The target is a VOC domain-containing protein.

Target sequence: MRITHTSVFVDDQQQALLFYTGKLGFMVKHDLHTGSGRRLTLVSPQAPEGVELELAPSEHPAVGPFRAALVADGIPFMSFAVRDVQAEYERLVARGVRFVQPPTTTGTTTTAVLDDTCGNLIRIEGGGPA

Starting minibinder sequence: SFDAYFSEDSGERRRILRRLFRENVRLYREAGFSDEEILDFVAFNLEGWGFDPAEVPAFQRFLDLVDRYR

Predicted starting complex, target first:
């Protein structure tokens, strides 16, 4: 058993696509327009056959309260690996990405937390053991 | 490791990435971005992936693909 897809809930799939591809460096793998909506999945160019991130619609009434509770407690919804957290932080800040936690090192791991503009906090992490 | 995975060049991985770049350029054009804006986004992303856009032949080939779809 392995993870094939995971989801982040977004209010506007097109806006989220532009953020996740234009700022975070993901690429669209599937973009299917059906009578029931748009199925939109992303991959990392570092692993183009890897786990797909779905930008899922947020229309279910539980989604809004759930995201708001996580944000209120400063809990990242998801974590992404980066090569250098400090360098990525600087690049993303220069492009207007808002961080709620700047690069912080604990032991051998550095983390930072950004606002994805879709109602989620996202952790980036690096510097751990190989 | 992730670094070892990326440092190995395979024809299949390059083919998949080229297809994904082409499709994503098309999506940006449909969203109303100019070719100049799209090339800026591509350069920014290549830098984030650890490429120097000016020195990487793959980036040069990607620019050629963008020109073909304008």
């Amino acid at each position: 058993m392995r993870i094939t897809h995971t989801s982040v809930f977004v209010d506007d799939q097109q806006q989220a696509l532009l953020f996740y591809t234009g700022k975070l460096g993901f690429m669209v793998k599937h973009d299917l327009h059906t009578g029931s909506g748009r199925r939109l999945t992303l991959v990392s160019p570092q692993a183009p056959e890897g786990v797909e991130l779905e930008l899922a619609p947020s229309e279910h009434p539980a989604v809004g309260p759930f995201r708001a509770a996580l944000v209120a407690d400063g809990i990242p919804f998801m974590s992404f690996a980066v090569r250098d957290v400090q360098a990525e932080y600087e690049r993303l800040v220069a492009r207007g990405v808002r961080f709620v936690q700047p690069p912080t090192t604990t032991g051998t791991t550095t983390t930072a937390v950004l606002d994805d503009t879709c109602g989620n906090l996202i952790r980036i992490e690096g510097g751990g053991p190989a | 490791s992730f670094d070892a995975y990326f440092s190995e060049d395979s024809g299949e991985r390059r083919r998949i990435l080229r297809r994904l770049f082409r499709e994503n350029v098309r999506l940006y054009r449909e969203a109303g971005f100019s070719d100049e804006e799209i090339l800026d986004f591509v350069a920014f992303n290549l830098e984030g992936w650890g490429f120097d856009p000016a020195e990487v032949p793959a980036f040069q080939r990607f620019l050629d693909l963008v020109d073909r779809y304008r």

All structures and binding outcomes here come from computation, and none has been measured.

The first variant changes the binder's phenylalanine 44 to aspartate. In helix 3, the original ring lies against target Lys23, Arg91, Leu92 and Arg95. The variant underperforms the starting design in silico and has no reliably predicted pose. Although an acid might seem suited to these basic neighbours, the patch probably favors a nonpolar group covering the leucine and the long lysine and arginine stems.

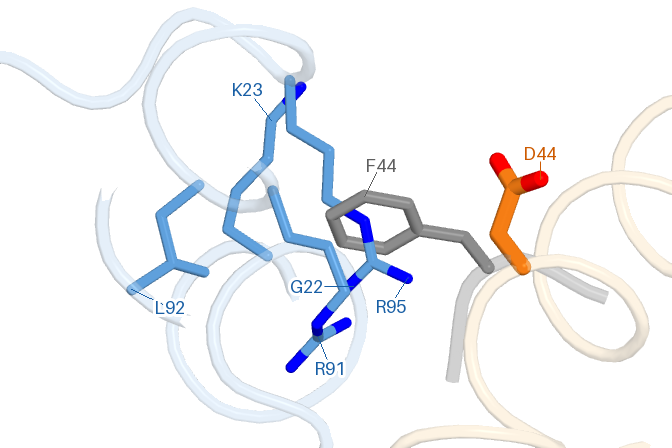
Phenylalanine 44 to aspartate, with the old side chain gray, the new one orange and target residues, including Lys23, Arg91, Leu92 and Arg95, blue. Each close-up shows one of several predicted models, with close polar atoms joined by dashes; the description keeps to bonds found in a majority of the models.

In binder helix 2, the next variant combines leucine 17 to phenylalanine, glutamate 23 to asparagine and alanine 31 to glutamate. Leu17 rests on target Pro45 and Pro48, Glu23 has no lasting contact, and Ala31 grazes target Gln14. The result roughly matches the starting design in silico and is not kept. Phe17 meets target Met27 and Pro45, while Glu31 hydrogen-bonds to Gln14 and forms a salt bridge with Arg38, yet these contacts bring no clear net gain.

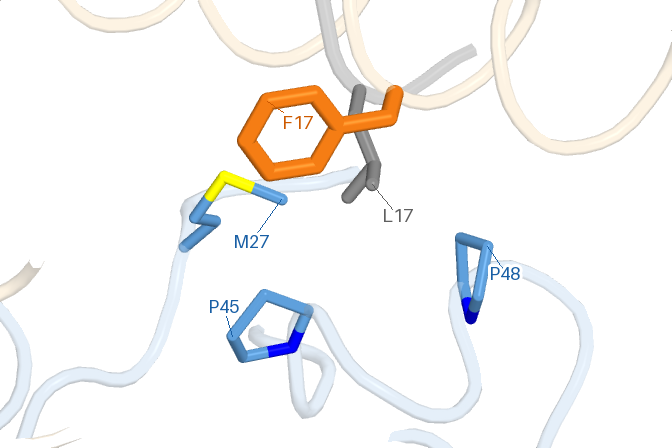
Leucine 17 to phenylalanine beside target Met27, Pro45 and Pro48.

Alanine 31 to glutamate returns with leucine 27 to serine and proline 53 to alanine. The binder's Leu27, in helix 2, leans on target Val28, and its Pro53, in helix 4, makes no regular contact. In silico this combination underperforms, and its placement is uncertain. Lost nonpolar contact with Val28 is a plausible cause, but the mutations are not separated.

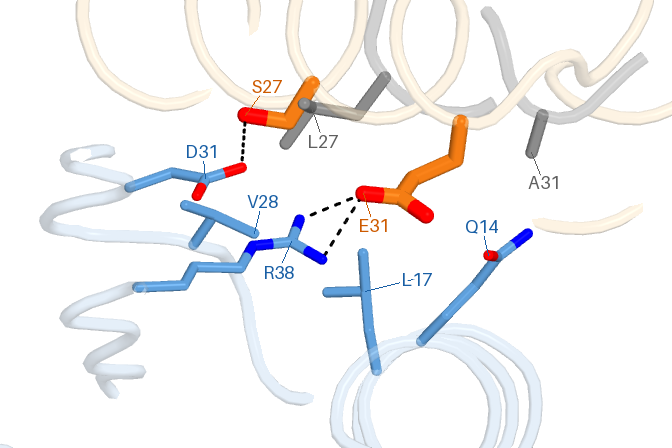
Alanine 31 to glutamate and leucine 27 to serine near target Gln14, Val28 and Arg38.

Another variant pairs tyrosine 28 to isoleucine with asparagine 45 to serine. From binder helix 2, Tyr28 covers target Leu18 and Thr21 and hydrogen-bonds to Thr21 and the Gly22 backbone. From helix 3, Asn45 bonds to the Thr21 backbone. The pair underperforms by a wide margin in silico, with no dependable pose. Both replacements are shorter and may fail to reach this end of the target helix.

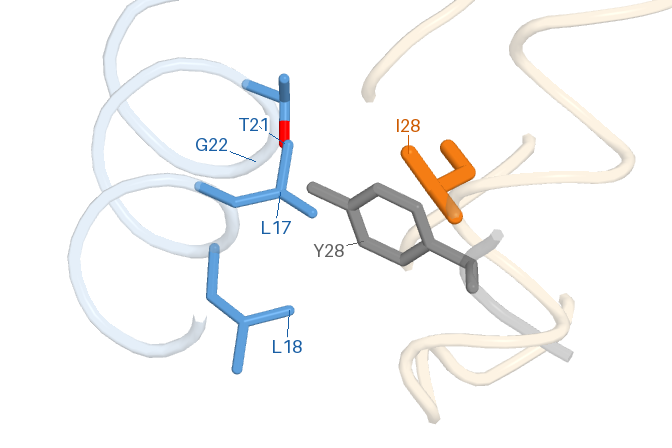
Tyrosine 28 to isoleucine beside target Leu18, Thr21 and Gly22.

Tyrosine 5 to leucine, tyrosine 28 to glutamine and phenylalanine 44 to glutamate come next. Binder Tyr5, in helix 1, touches target Gln46, while the other rings occupy the target's Thr21 and Arg91 patches. This variant greatly underperforms in silico and cannot be placed reliably. Losing so much aromatic surface is the likely cause, though no single mutation can be blamed.

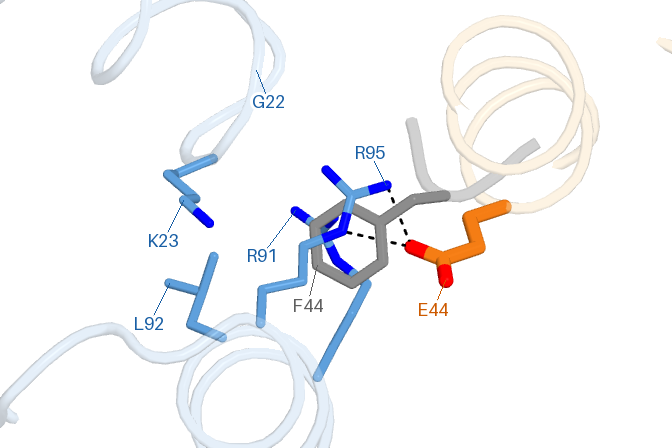
Phenylalanine 44 to glutamate among target Lys23, Arg91, Leu92 and Arg95.

On its own, tyrosine 28 to leucine replaces the binder's ring over target Leu18 and Thr21 with a branched hydrocarbon. It underperforms in silico, leaving the pose unresolved. Hydrophobic character alone appears insufficient here.

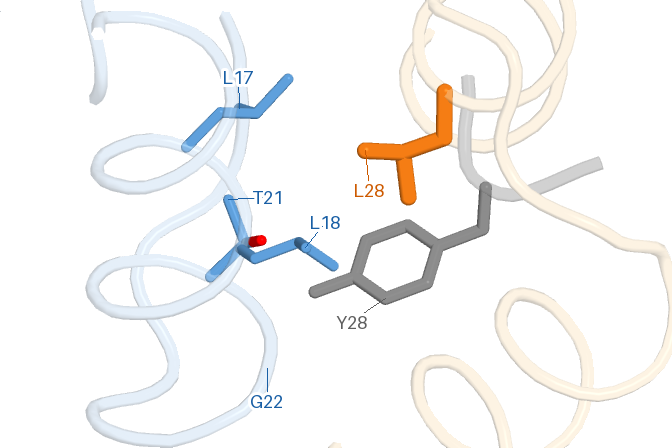
Tyrosine 28 to leucine near target Leu18, Thr21 and Gly22.

Leucine 27 to methionine with tyrosine 28 to phenylalanine alters the binder residues facing target Val28 and Thr21, respectively. The variant underperforms in silico and yields no trustworthy pose. Either methionine's flexibility or the missing tyrosine hydroxyl could contribute.

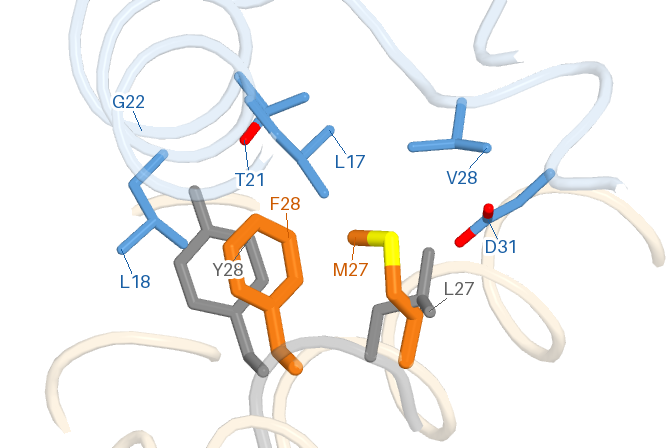
Tyrosine 28 to phenylalanine and leucine 27 to methionine near target Leu18, Thr21 and Val28.

Asparagine 24 to serine shortens a binder helix 2 residue that lies against target Met27 and Val28 and hydrogen-bonds to the Val28 backbone. Serine underperforms in silico, and no clear binding geometry emerges. It is probably too short to make the same bond to the target strand.

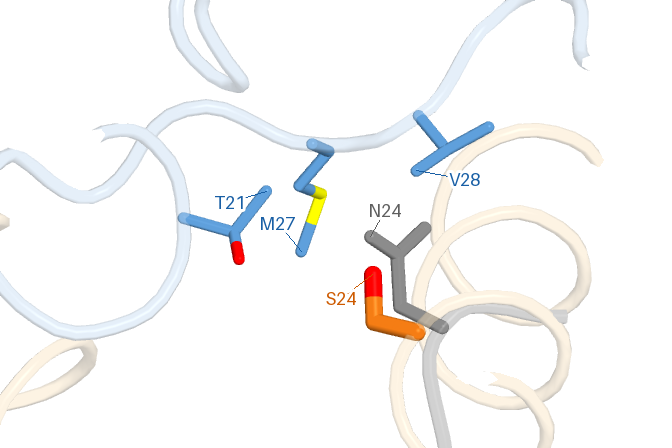
Asparagine 24 to serine beside target Thr21, Met27 and Val28.

Tyrosine 28 to phenylalanine now appears alone, at the binder position that bonds to target Thr21 and Gly22. The variant underperforms in silico, again without a settled pose. Since only the hydroxyl is removed, its hydrogen bonds very likely matter in addition to the ring's packing.

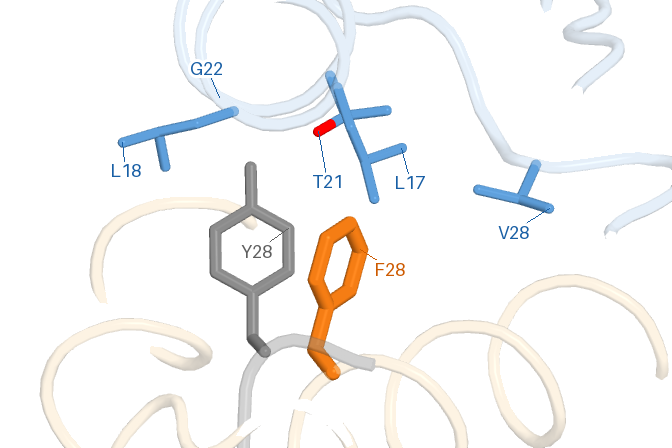
Tyrosine 28 to phenylalanine beside target Leu18, Thr21 and Gly22.

Glutamate 8 to aspartate and arginine 15 to glutamate affect residues in binder helices 1 and 2 that have no consistent target partner. The variant is about level with the starting design in silico and is set aside. Binder Tyr5 loses touch with target Gln46, suggesting that this contact is dispensable.

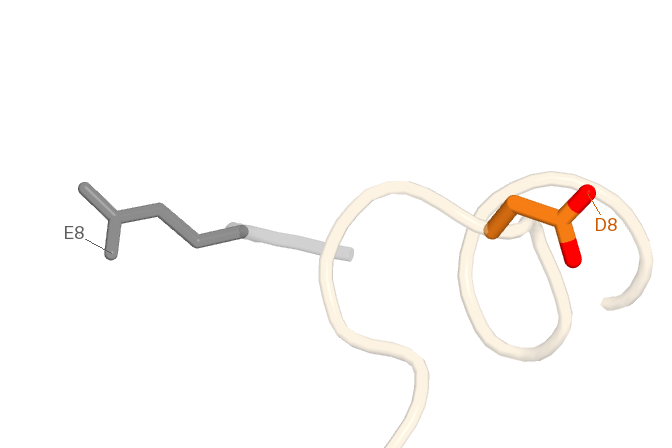
Glutamate 8 to aspartate, with the old binder laid onto the new pose and no target residue near enough to draw.

Glutamate 47 to proline replaces a binder helix 3 residue that lies against target Arg91 and forms a salt bridge with it. This variant outperforms the starting design in silico and becomes the best design so far. Pro47 makes no persistent contact, but binder Leu20 shifts from target Met27 to Val43 and Pro48, and binder Asn45 moves its backbone partner from Thr21 to Gly22. The binder's Tyr5 contact also disappears. Proline may reshape the end of the helix and improve the neighbouring fit enough to outweigh the salt bridge.

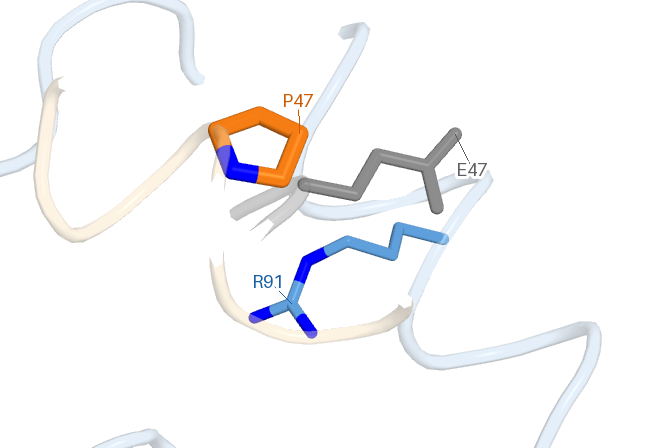
Glutamate 47 to proline beside target Arg91.

With Pro47 in place, the binder again receives leucine 17 to phenylalanine and glutamate 23 to asparagine. Leu17 touches target Pro45 and Pro48, while Glu23 has no stable partner. The pair outperforms the best design so far in silico, and both mutations are carried forward. Phe17 spans target Met27 and Pro45, and Asn23 stays unengaged. The ring may fill this nonpolar patch better, but it is not tested alone, and the earlier tie, with Glu31 and without Pro47, suggests that context matters.

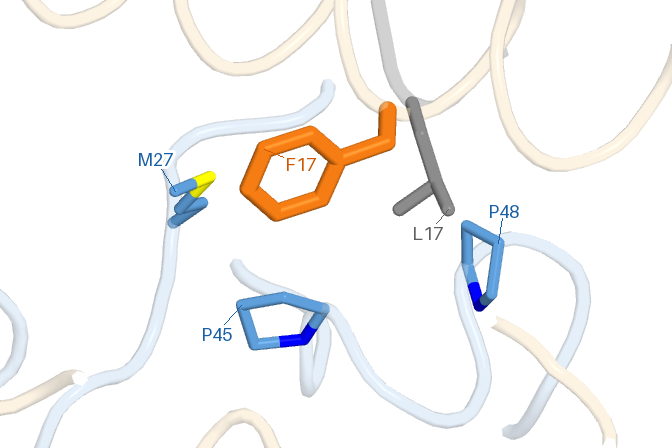
Leucine 17 to phenylalanine near target Met27, Pro45 and Pro48.

Leucine 20 to alanine, phenylalanine 21 to tyrosine and leucine 27 to glutamine all fall in binder helix 2. Leu20 contacts target Lys29, Val43 and Pro48, Phe21 contacts Met27, and Leu27 contacts Val28. In silico the variant underperforms severely. Ala20 and Tyr21 both touch target Met27, while Gln27 turns to target Leu17 and hydrogen-bonds to Asp31 and Arg38. Binder Asn24 also stops packing against Val28. The added polar bonds apparently cannot replace the lost nonpolar fit.

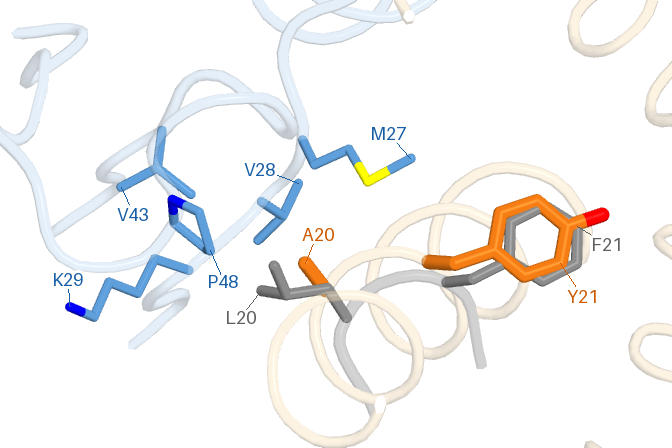
Leucine 20 to alanine and phenylalanine 21 to tyrosine near target Met27, Lys29, Val43 and Pro48.

Leucine 27 to serine, by itself, changes the binder side chain resting on target Val28. It underperforms in silico. Ser27 hydrogen-bonds to target Asp31, and binder Asn23 reaches the backbone of target Val28 and Lys29. Leucine's cover over the valine seems worth more than these bonds.

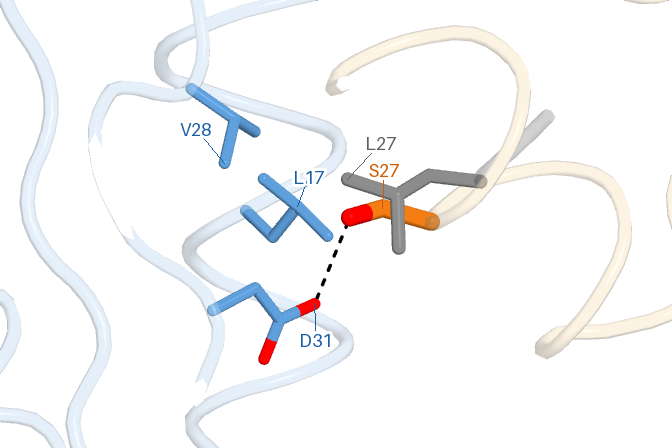
Leucine 27 to serine beside target Leu17, Val28 and Asp31.

The next variant joins phenylalanine 6 to alanine with asparagine 45 to serine. Binder Phe6, in helix 1, has no sustained target contact, whereas Asn45 hydrogen-bonds to target Arg91 and the backbone of Gly22 and Gly25. Together the mutations underperform in silico. Ser45 only brushes the target, and binder Phe41 loses contact with Gly22. The missing bonds are a likely cause, although Ala6 could also loosen the binder's fold.

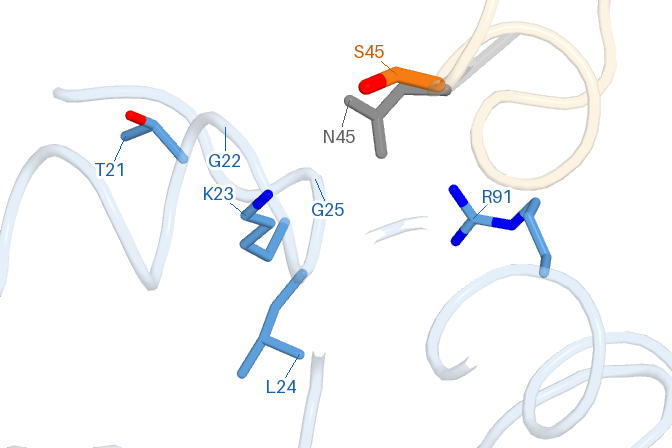
Asparagine 45 to serine near target Gly22, Gly25 and Arg91.

Alanine 31 to glutamate is then combined with phenylalanine 41 to isoleucine and glutamine 60 to lysine. In the binder, Ala31 skims target Gln14, Phe41 in helix 3 sits on target Gly22, and Gln60 in helix 4 has no regular partner. The variant outperforms in silico and becomes the best design so far. Glu31 hydrogen-bonds to Gln14 and lies against it and target Leu18, Ile41 keeps the Gly22 contact, and binder Tyr28 gains a bond to the Leu18 backbone. A closer fit along this target helix may explain the gain, but Glu31 cannot take sole credit, since its earlier combinations bring no improvement.

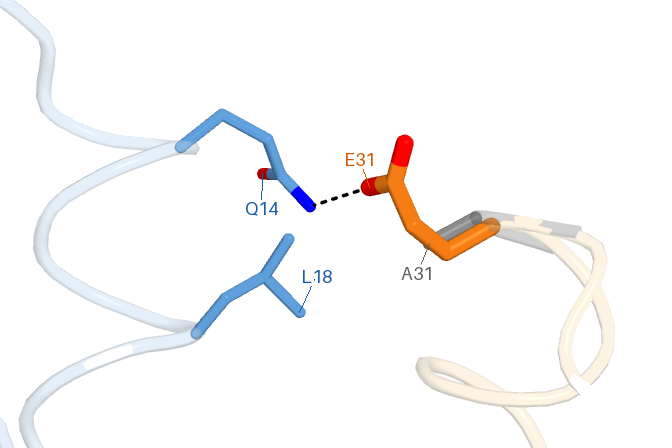
Alanine 31 to glutamate beside target Gln14 and Leu18.

Asparagine 24 to aspartate swaps amide for acid where the binder bonds to the target's Val28 backbone. The variant underperforms heavily in silico and has no credible pose. Aspartate has a similar shape but cannot donate a side-chain hydrogen bond, and burying its charge is costly. Taken with the serine result, this suggests that the position needs both reach and a donor.

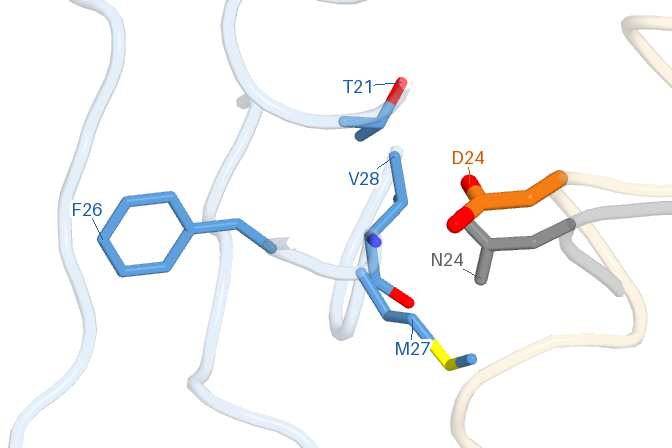
Asparagine 24 to aspartate, laid onto the earlier design's pose, near target Phe26, Met27 and Val28.

Leucine 20 to glutamate puts a charge where the binder meets target Lys29 and Val43. In silico, it underperforms the best design so far. Glu20 forms a salt bridge with Lys29 but gives up leucine's packing, which is probably the more valuable interaction.

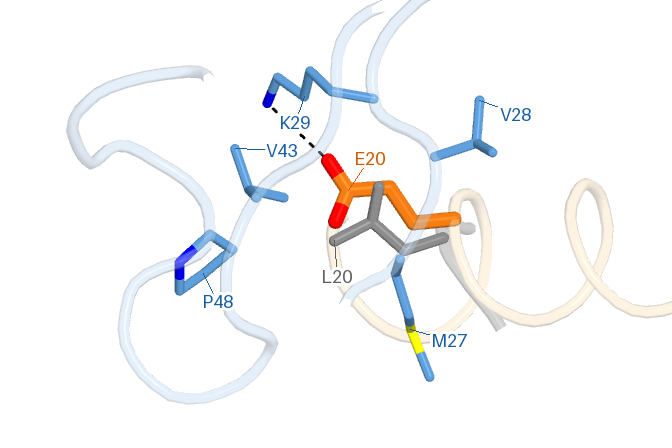
Leucine 20 to glutamate beside target Lys29, Val43 and Pro48.

Phenylalanine 17 to tyrosine and phenylalanine 44 to tryptophan enlarge two binder rings. Phe17 lies on target Met27 and Pro45, and Phe44 on Lys23, Arg91, Leu92 and Arg95. The variant strongly underperforms in silico. Tyr17 leaves Met27 for target Pro48 and bonds to the Pro45 backbone. Trp44 keeps a backbone hydrogen bond to Arg91 but packs only against Arg95. Either ring may fit its site less well, and their effects cannot be separated.

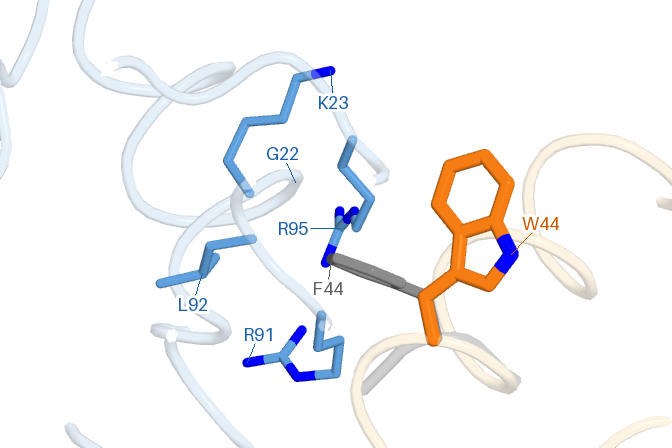
Phenylalanine 44 to tryptophan among target Lys23, Arg91, Leu92 and Arg95.

The best design overall carries leucine 17 to phenylalanine, glutamate 23 to asparagine, alanine 31 to glutamate, phenylalanine 41 to isoleucine, glutamate 47 to proline and glutamine 60 to lysine. It far outperforms the starting design in silico, and its interface is predicted with confidence.

Final sequence: SFDAYFSEDSGERRRIFRRLFRNNVRLYREEGFSDEEILDIVAFNLPGWGFDPAEVPAFKRFLDLVDRYR

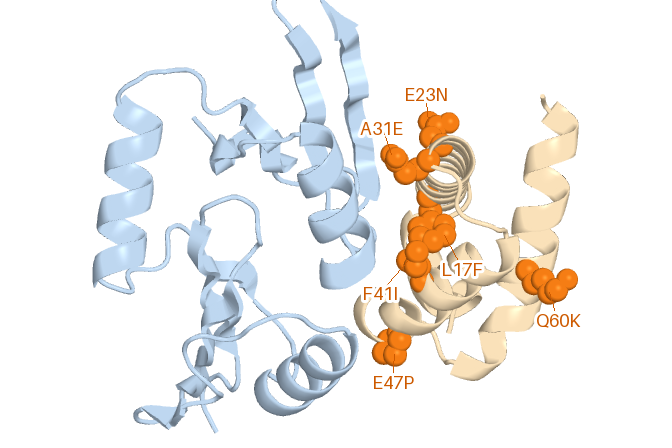
The final complex, with the target pale blue, the binder pale orange and side chains that differ from the start as orange spheres.

The predictions favor a binder whose helices 2 and 3 combine nonpolar packing with hydrogen bonds to the target's backbone. The clearest binder preferences are Asn24 for the target strand at Val28, Tyr28 with its hydroxyl for Thr21 and Gly22, and Phe44 for the patch around Arg91 and Leu92. Binder positions 20 and 27 favor leucine, covering target Val43 and Val28 respectively, and position 47 favors proline over a salt-bridging glutamate. Support for the binder's Phe17, Glu31, Ile41 and Asn45 comes only from combined mutations and is less certain. The predictions disfavor acids at binder positions 20, 24 and 44, shorter side chains at the backbone-bonding positions, and trading nonpolar contact for extra polar bonds. Enlarging the rings at 17 and 44 together is also expected to weaken binding.